# Fitting a helical minibinder to a DUF2288 protein

The binder covers a surface of helices, strands and loops on a DUF2288 domain-containing protein from Pseudomonadota. The strands contribute mostly nonpolar side chains, while the helices add several charged ones. All structures and effects described here are predictions from a model, with no binding measurements behind them.

Target sequence: MEQPPNISAPGNTATDSYQALKTKLNKETAKINWQELQRHYASGAVIAVANGNDLIEVACQFSLDNKEAVEQWLTSGAMVKVDDQQAAQWFEQQATLWAVVVAPWVLVQEIVQPL

Starting binder, 67 residues: SNLEEEERAARVRLYRSLMFATLAMDGVSKREARAFAAELSAEEVLRYEKDDALLRREFRKFRRANN

Modelled complex:
């Protein structure tokens, strides 16, 4: 029976698992043009994360199926399903967004322009 | 160009995840969809992600080869 190496910090396996998940999702996060997400949007799978919220933390909680955290973010408006108005605006602008996938969901966030 | 290479690699990983999500929407098990998507080259990922019929045909080939 194979057993992978364990390099986690001592005494906290749950925390190490969360950090591994966060690292994985961060590596799977990239910029993508909105035109490339049309079929995912059409299936209702695209969720926008408002600026000021950590996209990777949201993705982690989605992956862990933390319904309480997800419900709280939906209630506060920290995340919303992308509606027709937003989709049309991004399409016209040829917007580039941060995106990360937690199947079947695609989580996106606007890129904050530095000054 | 190390930055450009890293950005391309990140996009390929994202597209691999999008492909996984597409197969999951079709009812393919998460484990099997992940295994298929993980074996693809960057070129294959980019090509299959844009063509659902091709993706599904290649997935069926993968399933037969691993049956």
């Amino acid at each position: 029976m194979e057993q992978p190496p364990n390099i986690s910090a001592p005494g906290n396996t749950a925390t190490d698992s969360y950090q591994a998940l966060k690292t994985k999702l961060n590596k799977e996060t990239a910029k993508i043009n909105w035109q490339e997400l049309q079929r995912h949007y059409a299936s209702g799978a695209v969720i926008a994360v408002a600026n000021g919220n950590d996209l990777i933390e949201v993705a982690c909680q989605f992956s862990l199926d933390n319904k309480e955290a997800v419900e709280q973010w939906l209630t506060s408006g920290a995340m919303v399903k992308v509606d027709d108005q937003q989709a049309a605006q991004w399409f016209e602008q040829q917007a580039t967004l941060w995106a990360v996938v937690v199947a079947p969901w695609v989580l996106v966030q606007e890129i904050v322009q530095p000054l | 160009s190390n930055l450009e290479e890293e950005e391309r690699a990140a996009r390929v990983r994202l597209y691999r995840s999008l492909m996984f999500a597409t197969l999951a929407m079709d009812g393919v098990s998460k484990r099997e969809a992940r295994a298929f998507a993980a074996e693809l080259s960057a070129e294959e990922v980019l090509r299959y992600e844009k063509d659902d019929a091709l993706l599904r045909r290649e997935f069926r080939k993968f399933r037969r080869a691993n049956n």

Each mutant is made from, and compared with, the baseline, meaning the best design so far. Swaps are always in the binder, and target residues are labeled as such.

## Helix 1 across the strands and neighboring helix

L14G+D52L changes a helix 1 leucine resting on target A30, I32 and A99, and a helix 4 aspartate salt-bridged to target R39. Predicted binding is sharply reduced, and the binder can no longer be placed reliably. Glycine probably leaves a cavity and loosens the helix, though either swap could contribute.

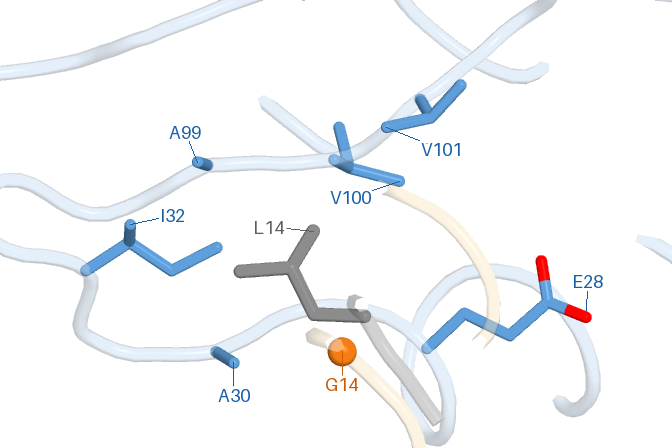
L14G beside target A30, I32 and A99, with the old side chain gray, the new residue orange and target residues blue. Throughout, dashed lines are the polar contacts of just the one model drawn; only those that persist from model to model count as bonds in the text.

M25F replaces a helix 1 methionine lying against target S43. Predicted binding is unchanged. The ring meets the same serine, apparently adding nothing useful.

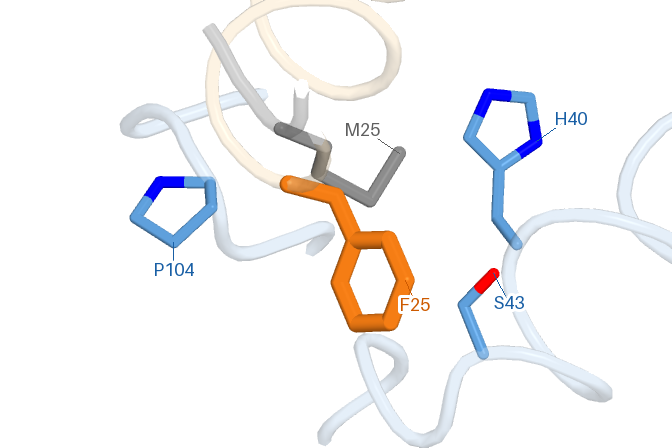
M25F near target H40, S43 and P104.

L18Y+D52W alters the leucine nestled among target L37, H40, V101 and V106, along with the aspartate paired with target R39. The predicted effect is strongly negative, and no dependable complex emerges. Tyrosine may be too large for the pocket, but its effect cannot be separated from the tryptophan's.

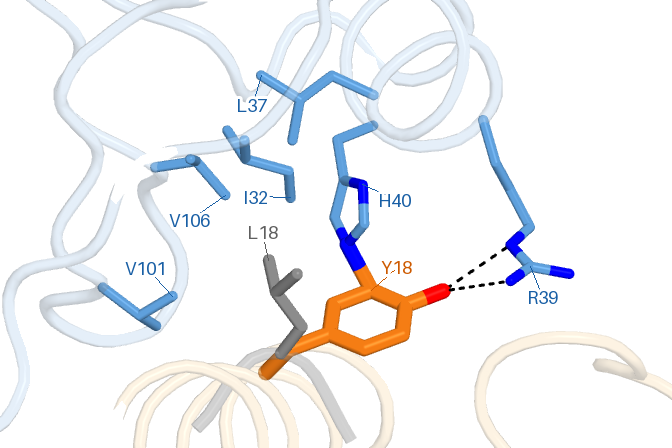
L18Y among target L37, H40, V101 and V106.

R11N shortens a helix 1 residue that only grazes target A30 and K31. The computed effect is neutral. Asparagine stays just as peripheral, and binder Y15 loses its hydrogen bond and packing with target E36 at no evident cost.

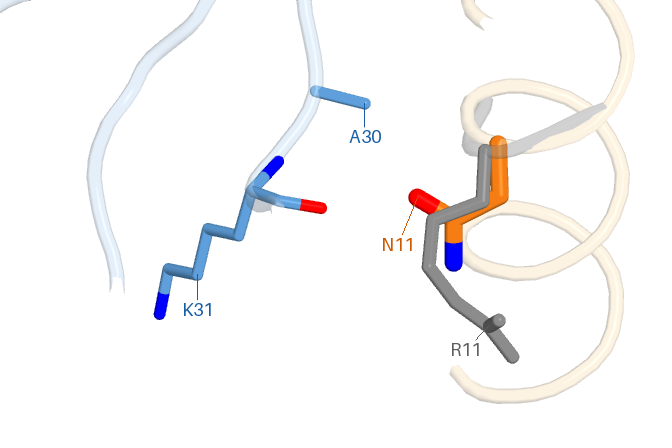
R11N beside target A30 and K31.

## Around target R39

E49V changes a helix 3 glutamate whose backbone hydrogen-bonds to target R39. Predicted binding is improved, and this mutant becomes the baseline. Valine keeps the same backbone bond, so the contacts do not explain the gain.

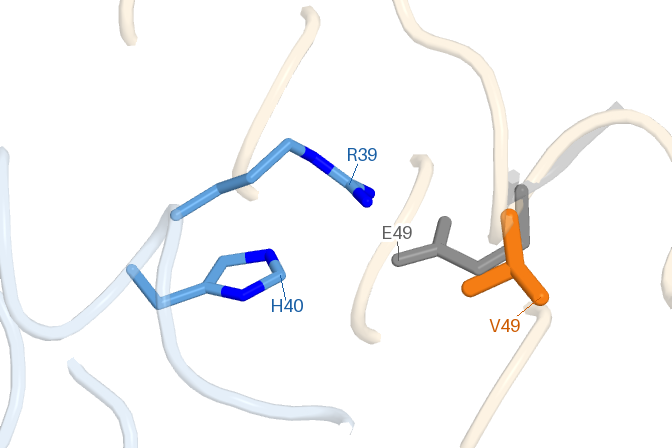
E49V near target R39 and H40.

A35E+D52P combines a helix 2 position lacking lasting target contact with the aspartate that bridges to target R39. Predicted binding holds level, and neither swap is kept. Proline still leans on the arginine, but the salt bridge and binder V49's backbone bond disappear, suggesting that neither is essential.

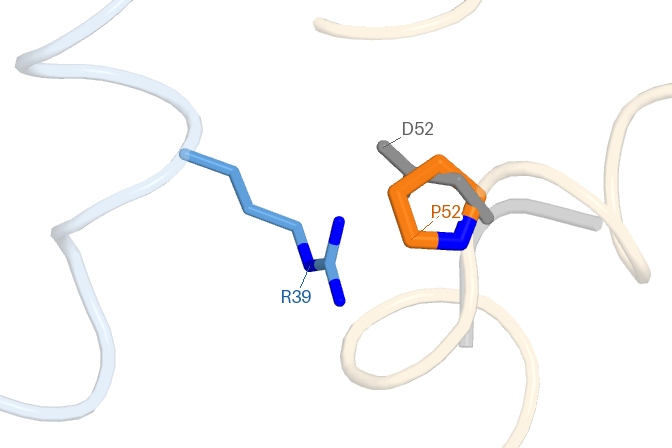
D52P beside target R39.

## The central strands and the loop at target A103

S17N+A24M changes two helix 1 residues: a serine against target V101 and an alanine with no regular partner. The pair is computed to be favorable and is carried forward. N17 keeps the valine contact and hydrogen-bonds to target E28, while M24 merely brushes target A103. Binder L18 and M25 also gain interactions with target H40. The new amide bond to the glutamate is a plausible contributor, though neither swap is tested alone.

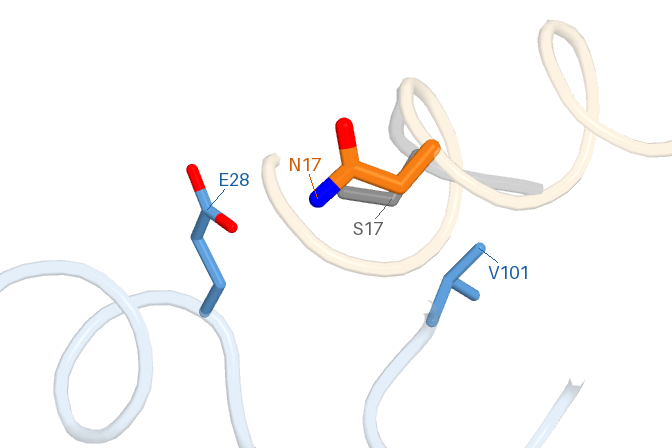
S17N with target E28 and V101.

L14M+A21V alters the leucine on target A30, I32 and A99 and a helix 1 alanine on target P104. The predicted effect is positive, so both swaps join the baseline. M14 holds target A30 and I32, V21 reaches target A103 as well as P104, and binder M25 gains target R39, although L18 and D52 shed some contacts. Fuller packing against the loop may outweigh those losses, but the credit belongs to the pair.

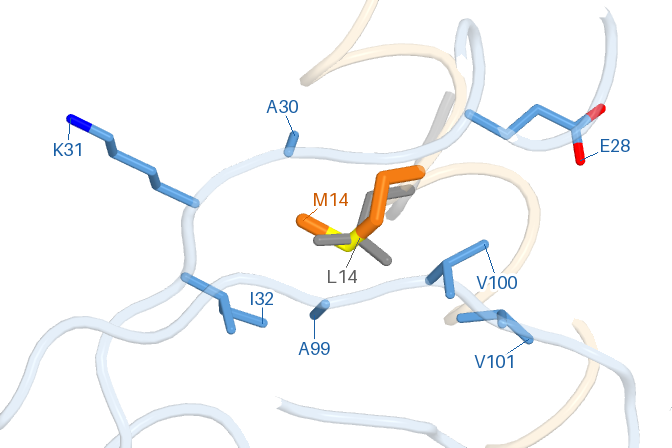
L14M beside target A30, I32 and A99.

M14S puts a small polar residue in place of the methionine on target A30 and I32. Predicted binding is greatly reduced. Serine only skims the patch, and added contacts from binder L18 and T22 do not compensate. This nonpolar surface appears to need a bulkier side chain to cover it.

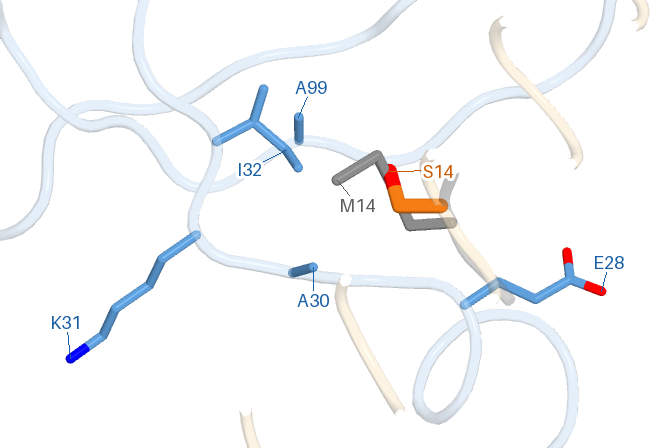
M14S facing target A30, I32 and A99.

A10T+N17Q changes a helix 1 alanine hovering near target K27 through A30, and the asparagine bonded to target E28. The combination is computed to be highly unfavorable. T10 settles on target A30 and Q17 stays on target V101, but the hydrogen bond to the glutamate is gone, as is binder R13's hold on target K27. Glutamine may be too long to align its amide, or threonine may displace the helix.

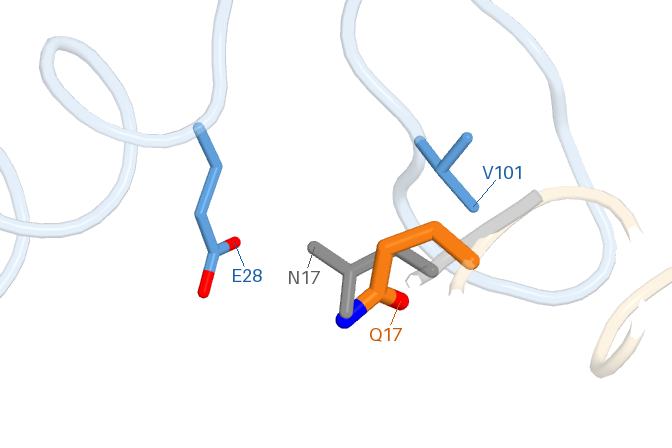
N17Q with target E28 and V101.

F20V replaces a helix 1 phenylalanine that touches target A103 in the starting design but has no consistent contact in the baseline. Predicted binding is improved, and the swap is kept. Valine itself hardly reaches target A103, but binder K30, on helix 2, now rests against that residue and hydrogen-bonds to its backbone. Removing the ring may make room for the lysine.

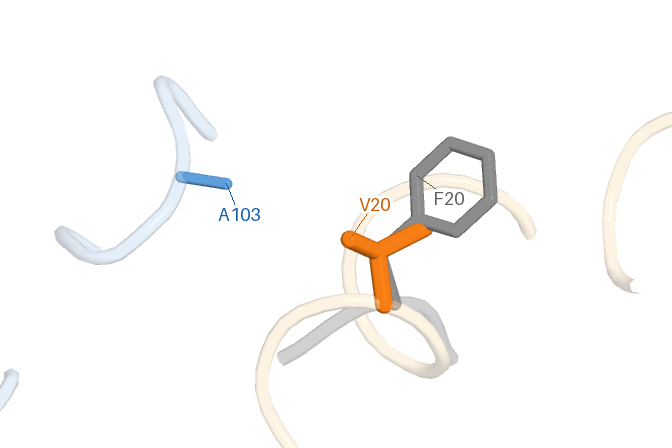
F20V near target A103.

## Along the helix bearing target H40

L18V trims the leucine among target L37, H40, V101 and V106. Predicted binding is essentially unchanged, and the baseline keeps leucine. Valine retains only the histidine contact, so completely filling this pocket seems unnecessary.

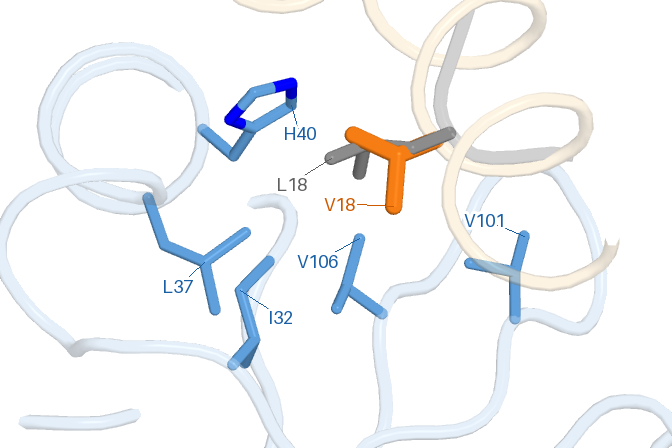
L18V among target L37, H40, V101 and V106.

M25K introduces a charge where methionine spans target R39, H40 and S43. The predicted effect is neutral. Lysine touches only the serine, and a salt bridge from binder K50 to target E36 is lost. As with phenylalanine, position 25 looks tolerant.

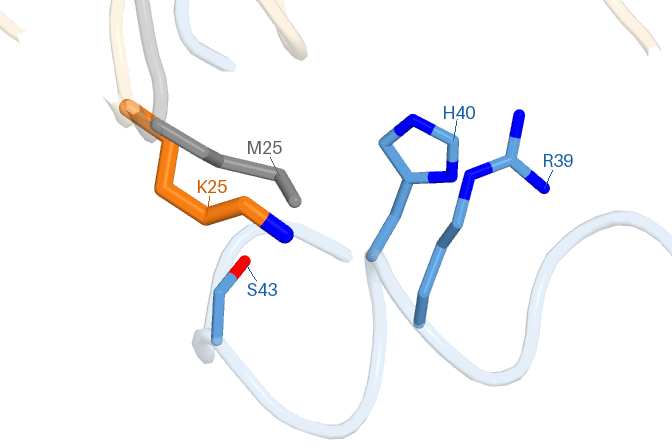
M25K beside target R39, H40 and S43.

## The flanks of helix 1

R11F+V20G changes two lightly engaged residues, the arginine near target A30 and K31 and the valine near target A103. Predicted binding is reduced. F11 lies on target A30, but G20 has no lasting contact, and binder K30 loses its packing with target A103. Glycine's flexibility may unsettle the helix, although the phenylalanine could also be responsible.

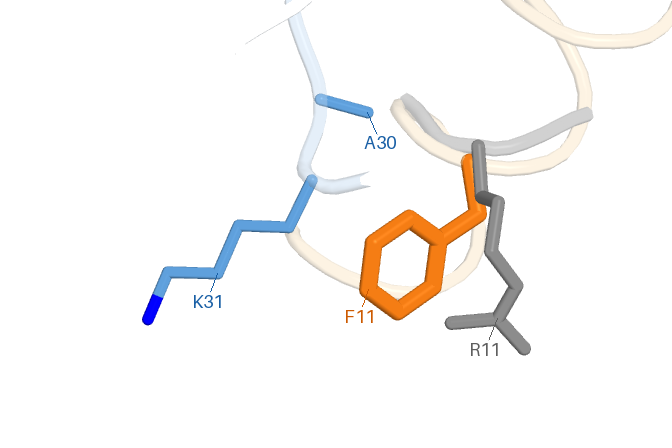
R11F beside target A30 and K31.

T22G+K50R replaces a helix 1 threonine hydrogen-bonded to target H40 and the helix 3 lysine paired with target E36. This mutant is computed to be unfavorable. Both interactions vanish, along with binder D52's salt bridge and R13's contact with target E28. Since M25K loses the K50 bridge without penalty, the missing threonine or the accumulated losses seem likelier causes than that bridge alone.

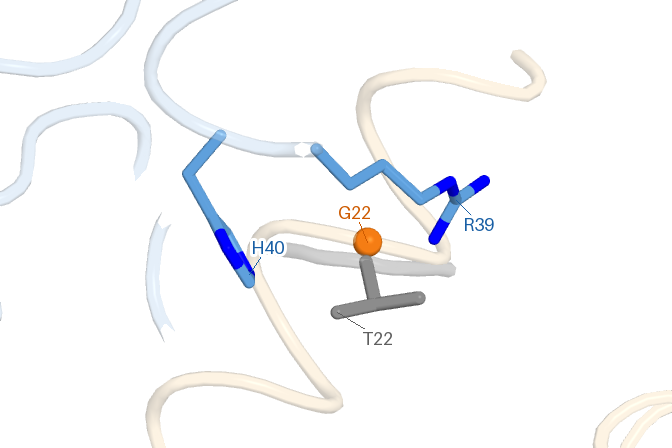
T22G near target R39 and H40.

## From target K27 to I32

R13D reverses the charge of a helix 1 arginine that lies along target K27 and E28 and bonds to the lysine's backbone. Predicted binding stays about the same. Aspartate keeps only the glutamate contact, and binder K50's bridge lapses, suggesting that these interactions contribute little overall.

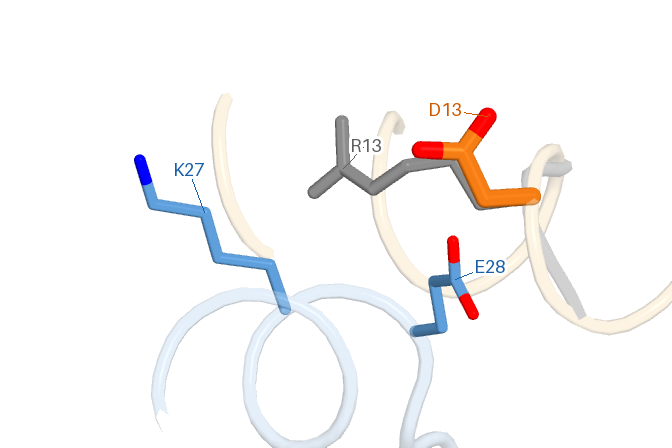
R13D beside target K27 and E28.

R13L+M14H changes that same arginine and the methionine on target A30 and I32. Predicted binding is unchanged, so the baseline stands. L13 touches target K27 and E28 without the hydrogen bond, and H14 covers target I32 and A99. Binder A10 gains target A30, while binder K50 loses its bridge. Histidine's ring may supply the bulk that serine lacks.

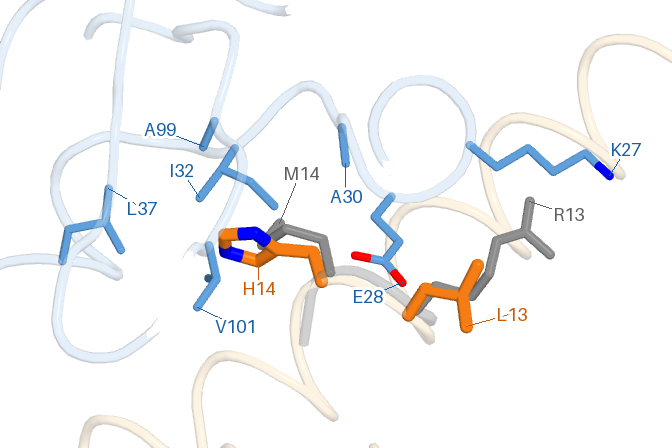
R13L+M14H with target K27, E28, A30, I32 and A99.

## The whole interface

The best design of the series carries L14M+S17N+F20V+A21V+A24M+E49V, and its predicted binding is greatly improved over the start, with a confidently modelled interface.

Final sequence: SNLEEEERAARVRMYRNLMVVTLMMDGVSKREARAFAAELSAEEVLRYVKDDALLRREFRKFRRANN

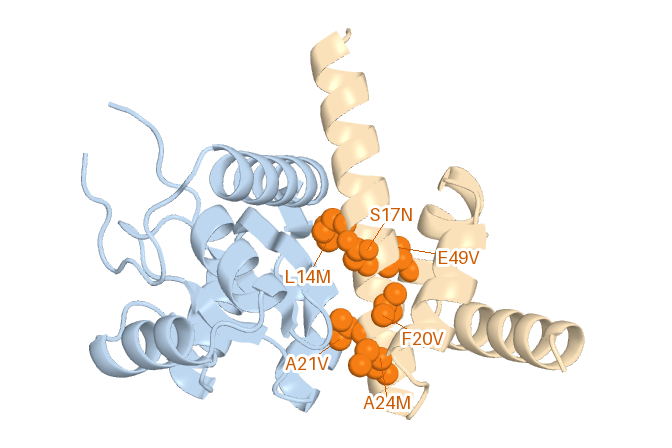
The final complex, with the target pale blue, the binder pale orange and side chains that differ from the start as orange spheres.

The predictions favor an interface carried by helix 1. Position 14 needs a substantial side chain, such as methionine or leucine, over target A30 and I32. Nearby, Y15 meets target I32 and E36, and position 18 accepts either leucine or valine against target H40. Valine is preferred to phenylalanine at position 20, where it accompanies binder K30's bond to the target loop, and to glutamate at position 49.

Paired swaps give less direct support for asparagine at 17 bonding to target E28, valine at 21 against target A103 and P104, and threonine at 22 bonding to target H40. Positions 13 and 25 tolerate varied chemistry, and neither salt bridge, from K50 or D52, appears indispensable by itself.

The clearest thing to avoid is a very small residue at 14. With less certainty, the predictions also argue against tyrosine at 18, glycine at 20 or 22, and glutamine at 17 combined with threonine at 10.